The target is a bacterial phosphatase, or possibly one domain of it.

Target sequence: MSAWIKNIFGFILNQFKRLYPSYFQSNNLTKVFNYYYVPGLFATSGQPNVHQLNLIAESDYEVVINLAPTSILEGSIIDEKKILTSKGVIYVHIPVNFKKPLITNFDKFVENIKQNKNKKIWVHCAANMRVSAFVYKYRRDELGLEDKDINKDLKAIWTPNNTWQSFLNLE

The site runs along a helical stretch bearing the target's W4, I8, F11, I12, Q15 and L19, and takes in I72, L73, I77, F98, K99 and M129. The binder is a 69-residue minibinder.

Starting binder sequence: QRKRKLILLLAFLYDLAEFVSVAIEDLEEQVKKSGDEGSEDARELRVFREFYAFVKIMERIIKRKIRRQ

Co-folded model of the target and the binder:
């Protein structure tokens, strides 16, 4: 079974968790879809549901960075910004087109991390694919870490396709 | 409310279709590289193409139900 079949089943389950959060009320944030803690930096994941957003806010996270594009339908039904900001969390939204990630998206990501250093940060998108690539590029290019030390954290989520390999090589 | 759940389901279907399209693109590249239309990748590609078409049908059905609300 390919990684795509596994990821699609996980994505479908996560969408049921978003539709029926009362059936999926774990208080363990490691259960957020495609959760991955990046050592010494921040927590990363796919899309949290409403219960999980509240739990993030109540678990001393001070900043949430969302790299997923906003659907107008989702924005009118689930107001992630309002949920988080009503609890004092700084919400940063940098919508990244999966088929055309831009260096300017990355520059905004780096800027917001630097502006919020020493704060507890959660970074998410839909499935952690955008985020894991952005975090890899940040650790390599901004922190000077070597591929051999950080590649495993990216590969835990996915193997970037040609588009995302090209993005990782942008200066 | 039922209309609210239908809107969330439609948003879910849009996101799923995008995710499946990325898988289709990757599998198309793998099949092109191998040249093997009998491979497991080629079999999966046909399955994902059919699933994508199904998801698009579901989008249309849910959109009609939302308009009737």
């Amino acid at each position: 079974m390919s990684a795509w079949i596994k990821n699609i089943f996980g994505f479908i389950l996560n969408q049921f968790k978003r539709l029926y959060p009362s059936y999926f009320q774990s208080n363990n944030l490691t259960k957020v879809f495609n959760y991955y803690y990046v050592p010494g930096l921040f927590a990363t994941s796919g899309q949290p549901n409403v219960h999980q957003l509240n739990l993030i806010a109540e678990s001393d996270y001070e900043v949430v960075i969302n790299l997923a594009p906003t659907s107008i339908l989702e924005g009118s039904i689930i107001d992630e910004k309002k949920i988080l900001t009503s609890k004092g969390v700084i919400y940063v939204h940098i919508p990244v087109n999966f088929k055309k990630p831009l260096i300017t998206n990355f520059d905004k990501f780096v800027e917001n991390i630097k502006q919020n250093k020493n704060k507890k940060i959660w970074v998410h998108c839909a499935a952690n694919m955008r985020v894991s690539a952005f975090v890899y590029k940040y650790r390599r290019d901004e922190l000077g870490l070597e591929d051999k030390d950080i590649n495993k954290d990216l590969k835990a989520i996915w193997t970037p396709n040609n588009t995302w390999q090209s993005f990782l090589n942008l200066e | 409310q039922r209309k609210r759940k239908l809107i969330l389901l439609l948003a879910f279907l849009y996101d799923l279709a995008e995710f499946v399209s990325v898988a289709i693109e990757d599998l198309e590249e793998q099949v092109k590289k191998s040249g093997d239309e009998g491979s497991e990748d080629a079999r999966e590609l046909r399955v994902f193409r059919e699933f994508y078409a199904f998801v698009k049908i579901m989008e249309r059905i849910i959109k009609r139900k939302i308009r009737r609300q």

The binder's first helix makes most of the contacts, while E44 and F48 on its second helix meet the start of the target's chain. Every structure and binding effect described here is computed, not measured. Each trial alters the working design, meaning the best one so far, and is compared with it.

## Trial 1: position 14

Does Y14D make the binder worse than the starting design? No, it is predicted to bind about the same. The binder's Y14 has no lasting contact, whereas the small, acidic aspartate rests against the target's I72. The binder's D15 gains a salt bridge to the target's R18, but its F19 leaves A127. The replacement is not kept.

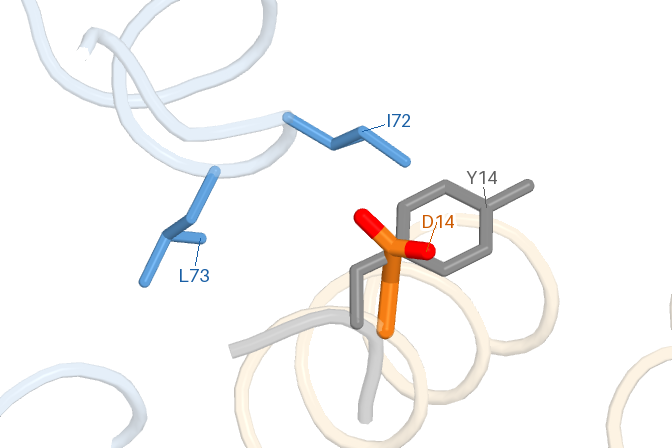
Y14D beside the target's I72 and L73, with the old side chain gray, the new one orange and target residues blue. These views use one predicted model apiece and draw its polar contacts as dashes; the text goes by what most predictions agree on, which may be fewer bonds.

## Trial 2: positions 4, 8, 18 and 20

Do R4W, L8F, E18L and V20Q together improve binding? No, predicted binding is worse. The binder's F8 extends leucine's contact with the target's I77 to R18, L19 and L73, and its Q20 settles against I8. W4 in the binder only grazes I77, as arginine does, and L18 loses a faint touch on F98 and R130. Broader contact does not help here, and no single cause can be isolated.

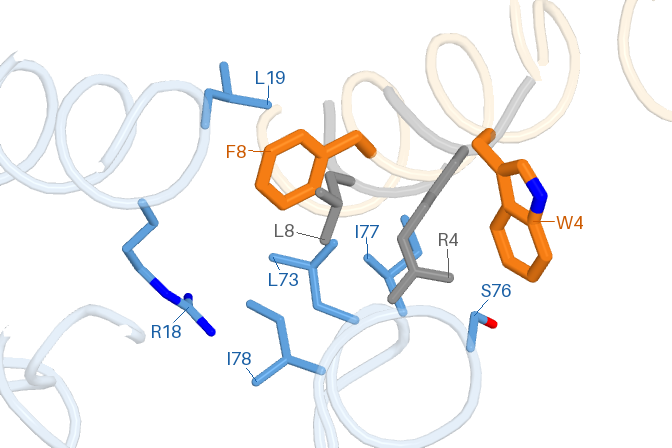
L8F and R4W near the target's R18, L19, L73 and I77.

## Trial 3: position 5

Does K5Y raise, lower or preserve binding? It preserves it, in the prediction. The binder's lysine only brushes the target's L19 and tyrosine finds no steady partner, so there is probably little to lose. K5 stays.

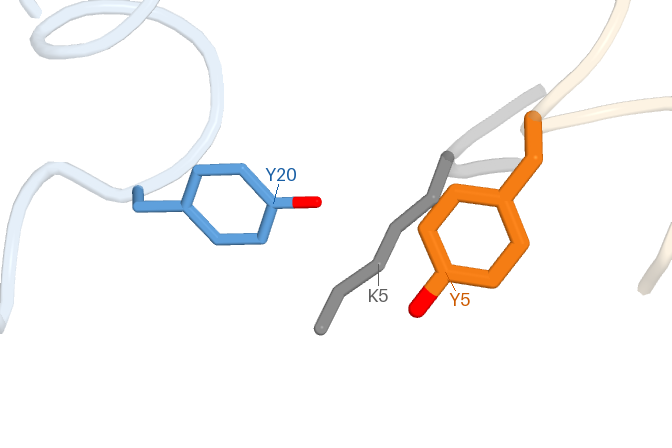
K5Y with the target's Y20.

## Trial 4: positions 10, 23, 25 and 29

What are L10M, A23V, E25Y and E29N likely to do to binding? They are predicted to diminish it. The binder's E25 forms a salt bridge with the target's K99; tyrosine instead leans on that lysine and hydrogen-bonds to T163. Losing the charge pair may be the cost, though it is not tested alone. Binder position 23 still meets the target's W4, position 29 remains marginal, and position 10 has no steady contact either way.

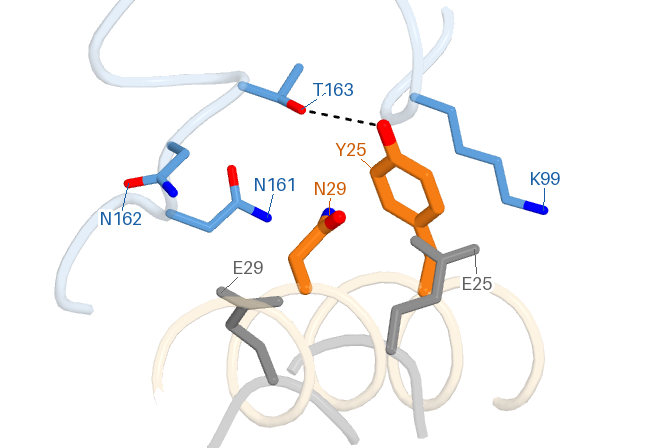
E25Y and E29N near the target's K99, N161, N162 and T163.

## Trial 5: position 11

Is the binder worse after A11P? No, its predicted binding is about the same. Proline keeps alanine's contact with the target's L73 and adds I72. It also tends to strain a helix, which might offset that gain. The starting design remains the working design.

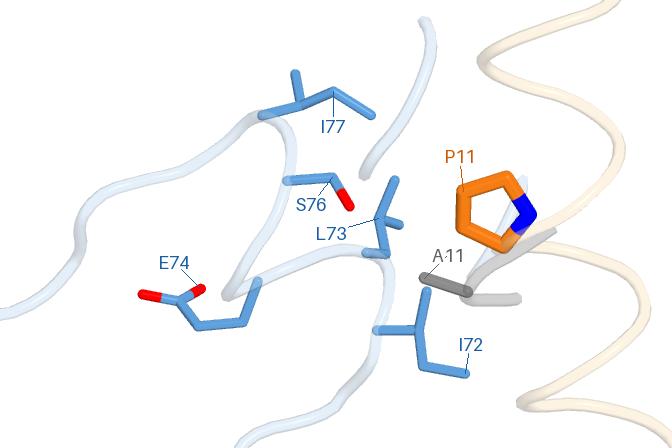
A11P facing the target's I72 and L73.

## Trial 6: positions 16, 18, 23 and 44

Does combining L16Q, E18A, A23L and E44D improve binding? No, it is predicted to make binding far worse. The binder can no longer be placed with confidence, so its new contacts are unknown. Beforehand, its L16 lies against the target's F11 and I12, A23 against W4, and E44 hydrogen-bonds to S2, while E18 is peripheral. A polar glutamine on a greasy patch, or a bulky leucine crowding the tryptophan, could be responsible.

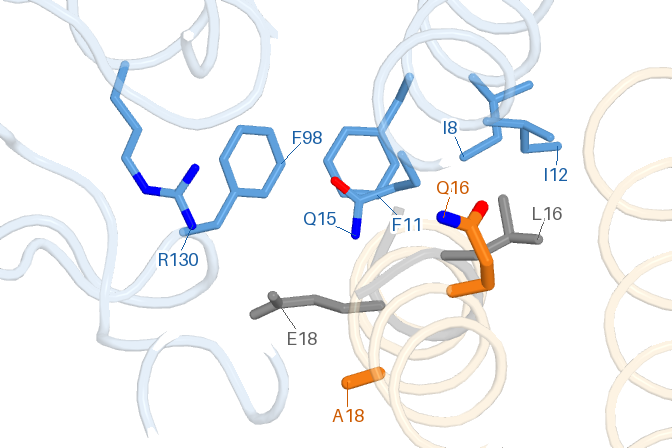
L16Q and E18A with the target's F11, I12, F98 and R130.

## Trial 7: position 12

Does F12M raise, lower or preserve binding? It raises predicted binding by a large margin. The binder's phenylalanine meets only the target's Q15. Methionine lies along Q15, R18 and L19, and its backbone hydrogen-bonds to Q15. Elsewhere, the binder's K5 bonds to the backbone of the target's L19, L9 settles on L19, and D26 reaches N161. A flexible chain in place of a rigid ring probably lets the helix seat better. F12M enters the working design.

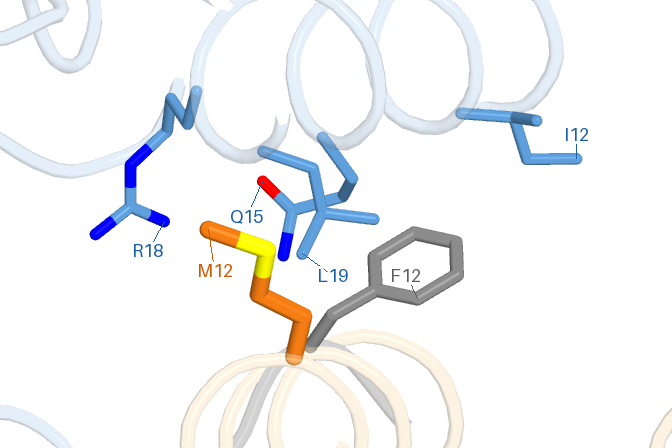
F12M beside the target's I12, Q15, R18 and L19.

## Trial 8: position 8

What is L8R likely to do to binding? It is expected to diminish it. The binder's L8 now nestles among the target's L19, I77 and I78, whereas arginine merely skims R18. The binder's R4, K5 and L9 lose contacts too. In this setting, a charged side chain seems to give up a useful hydrophobic fit, and L8 stays.

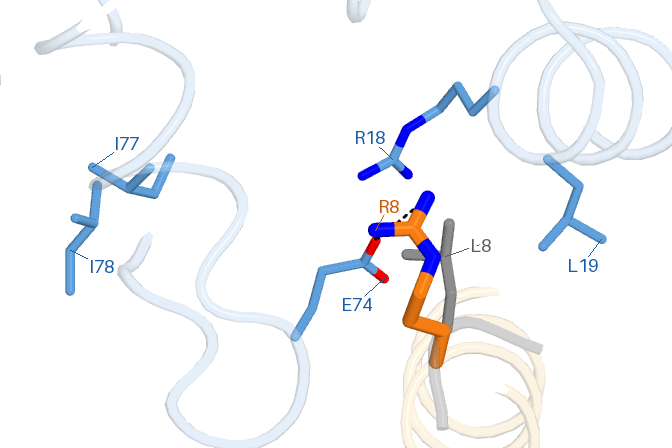
L8R near the target's R18, L19, I77 and I78.

## Trial 9: positions 19, 21, 29 and 44

Do F19M, S21E, E29K and E44D leave the binder worse than the working design? Yes, it is predicted to bind worse. The binder's F19 spans the target's W4, N7, I8, F11, A127 and M129, and methionine misses W4 and A127. The binder's K29 loses glutamate's hydrogen bond to N162. Its E21 gains a salt bridge with K99 and D44 still bonds to S2, but these apparently cannot make up for the losses.

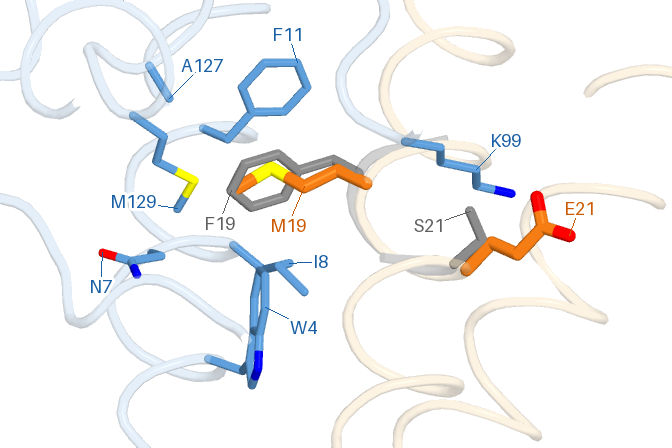
F19M and S21E with the target's W4, F11, K99, A127 and M129.

## Trial 10: position 16

Does L16I improve binding? No, it is roughly neutral in the prediction. Both side chains rest on the target's F11 and I12, as suits hydrophobic residues of equal size. The binder's M12 and D15 gain contacts while R4, K5 and I7 lose some. The replacement is not adopted here.

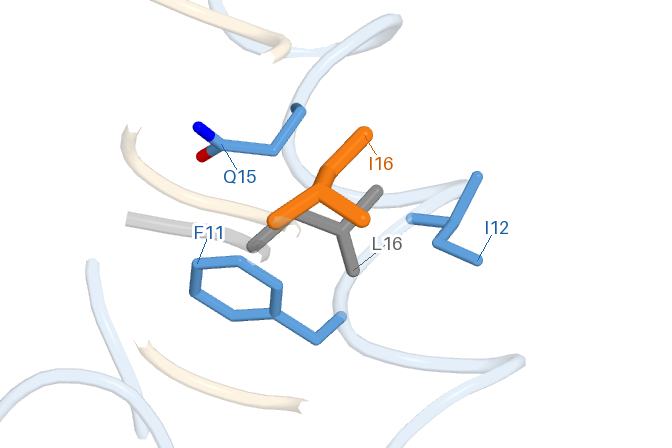
L16I against the target's F11, I12 and Q15.

## Trial 11: position 9

Does L9F raise, lower or preserve binding? It lowers predicted binding. The binder's leucine touches the target's L19, but the larger ring finds no stable contact. The binder's K5 also loses its bond to L19, and R4 and I7 leave I77. In this design the end of the helix appears to loosen, and L9 stays.

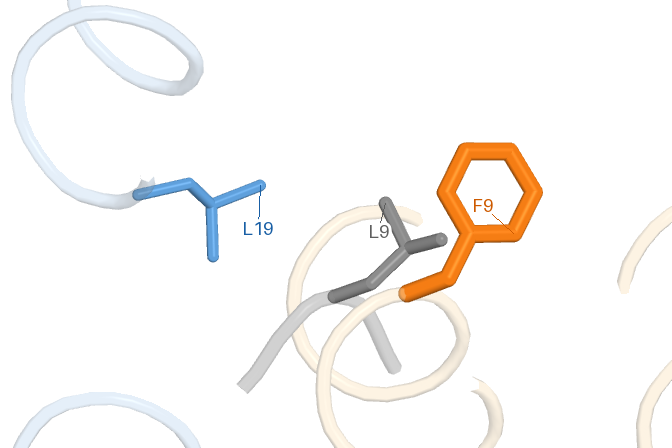
L9F near the target's L19.

## Trial 12: positions 7, 8, 11 and 51

What are I7K, L8R, A11G and F51L likely to do to binding? The prediction is that they diminish it. The binder's I7, L8 and A11 cover the surface around the target's L73 and I77. Afterward, K7 only skims it, G11 has no side chain to offer, and R8 forms a salt bridge with D79. Binder position 51 shifts from the target's I12 to I8. Losing so much hydrophobic cover at once plausibly outweighs the new charge pairing.

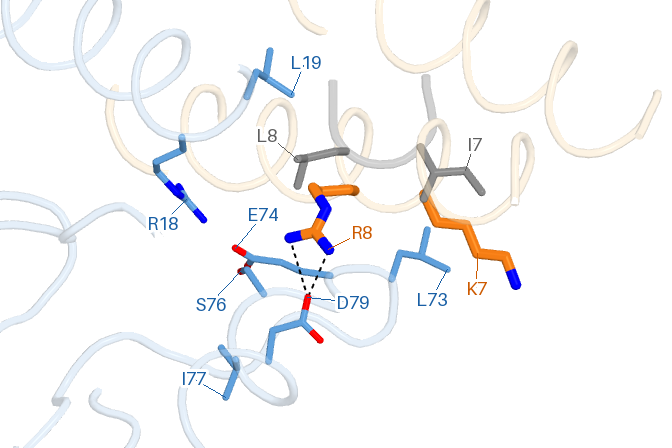
L8R and I7K near the target's L19, L73, I77 and D79.

## Trial 13: position 14

Is the binder worse after Y14I? No, it is predicted to bind better. The binder's tyrosine by now lies against the target's L73, and isoleucine hardly reaches it, so the contacts do not explain the gain. Y14I joins F12M in the working design.

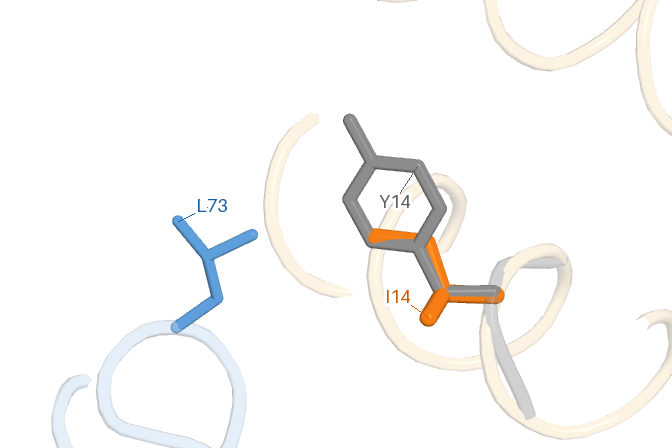
Y14I beside the target's L73.

## Trial 14: positions 9, 11, 25 and 51

Do L9A, A11M, E25Q and F51W improve binding? No, they make predicted binding worse. The binder's M11 spreads across the target's I72, L73, S76 and I77, but A9 loses L19, and W51 meets I8 instead of I12. Its uncharged Q25 touches K99 without a salt bridge. As in trial 4, losing that bridge accompanies a setback, though other replacements could again be responsible.

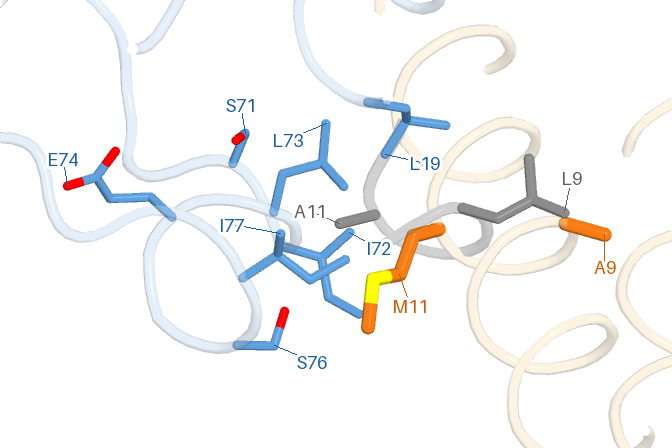
A11M and L9A with the target's L19, I72, L73, S76 and I77.

## Trial 15: positions 7, 9, 16 and 22

Do I7E, L9F, L16I and V22L raise, lower or preserve binding? They raise it, according to the prediction. The binder's L22 keeps valine's contacts with the target's W4 and F98 and adds K99, while I16 adds Q15 to F11 and I12. The binder's E7 and F9 give up their contacts, yet its A11 and I14 gain I72 and M12 gains F16.

The helix may be trading its hold at one end for a closer fit farther along. V22L is a tempting explanation, since L9F alone hurt and L16I alone was neutral, but it is never isolated. All four enter the working design.

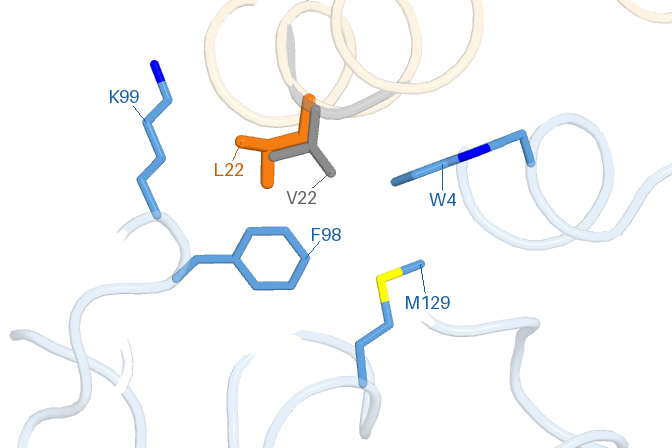
V22L beside the target's W4, F98, K99 and M129.

## Trial 16: position 8

What is L8R likely to do to binding now? Probably nothing, by the prediction. The binder's leucine rests on the target's S76 and I77, and arginine lies against L19 and I77, though the binder's L22 and K33 lose contacts. Unlike in trial 8, arginine stays on the hydrophobic surface, perhaps through its long carbon stem, which may explain the tolerance. L8 is retained.

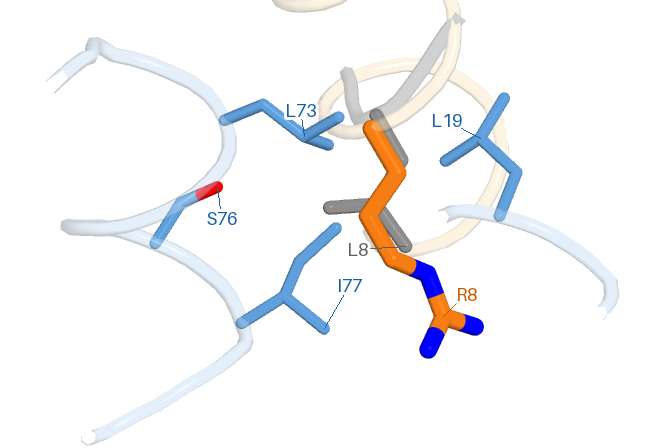
L8R near the target's L19, L73, S76 and I77.

## Trial 17: position 15

Does D15E make the binder worse than the working design? No, it is expected to bind about the same. Both acids hydrogen-bond to the target's Q15 and S71. The longer glutamate leaves F11, forms a salt bridge with R18 and bonds to the backbone of I72 and L73. The cost of pinning down a flexible, well-hydrated side chain may cancel those gains. D15 stays.

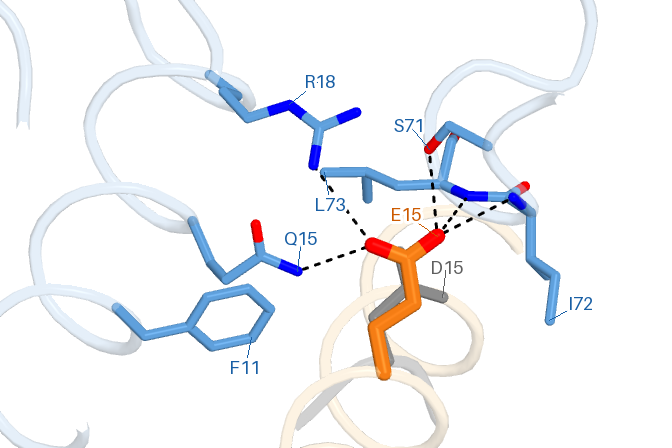
D15E among the target's F11, Q15, R18, S71, I72 and L73.

## Trial 18: position 42

Does A42G improve binding? No, its predicted effect is roughly neutral. This position on the binder's second helix makes no lasting contact with either residue, so removing a methyl group probably matters little to the interface. It is not kept.

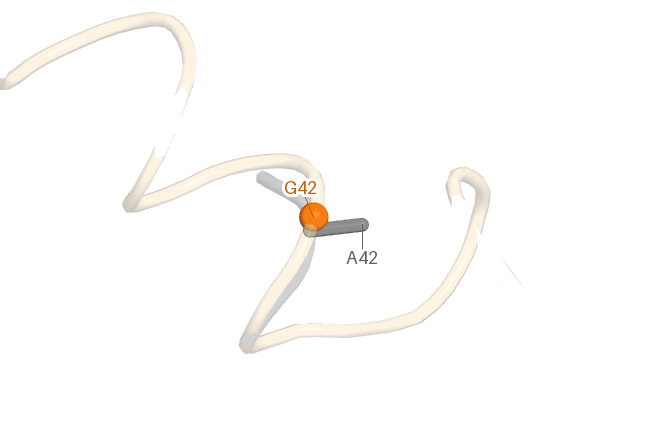
A42G, with no target residue close enough to be drawn.

## What the target wants

The best design comes from trial 15 and carries I7E, L9F, F12M, Y14I, L16I and V22L. It is predicted to bind far better than the start, with a confidently modelled interface.

Final binder sequence: QRKRKLELFLAMLIDIAEFVSLAIEDLEEQVKKSGDEGSEDARELRVFREFYAFVKIMERIIKRKIRRQ

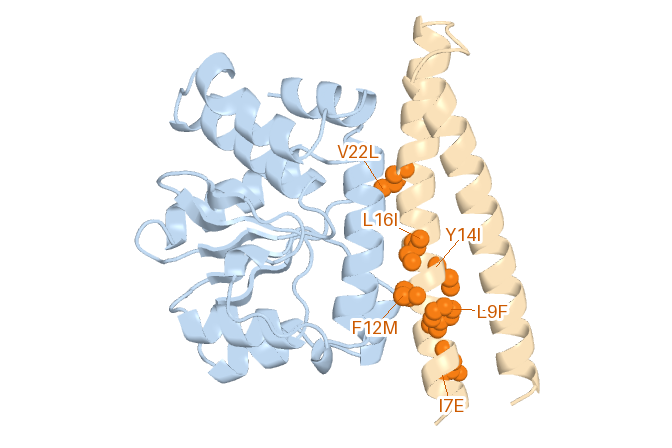
The whole final complex, with the target pale blue, the binder pale orange and side chains that differ from the start as orange spheres.

The predictions favor a hydrophobic face on the binder's first helix. The clearest gain is flexible methionine at position 12, against the target's Q15, F16 and L19. Isoleucine beats tyrosine at 14, and leucine or isoleucine at 16 covers the target's F11 and I12. The best design keeps an aromatic ring at 19, spanning the target's W4, F11 and M129, with leucine at 22 and alanine at 23 beside W4. On the second helix, the binder's F48 and F51 cover the target's I5, I8 and I12.

Polar contacts border this face: an acid at binder position 15 for the target's Q15 and S71, and binder residues E25 for K99, D26 for W4, E29 and K33 for N162, and E44 for S2.

The predictions argue against putting a polar residue at 16, shrinking 19, removing the charge at 25, or stripping hydrophobic side chains from 7, 8 and 11 together, although all these warnings come from combined replacements. Positions 8 and 9 depend on the rest of the design, and extra contacts alone do not ensure better predicted binding.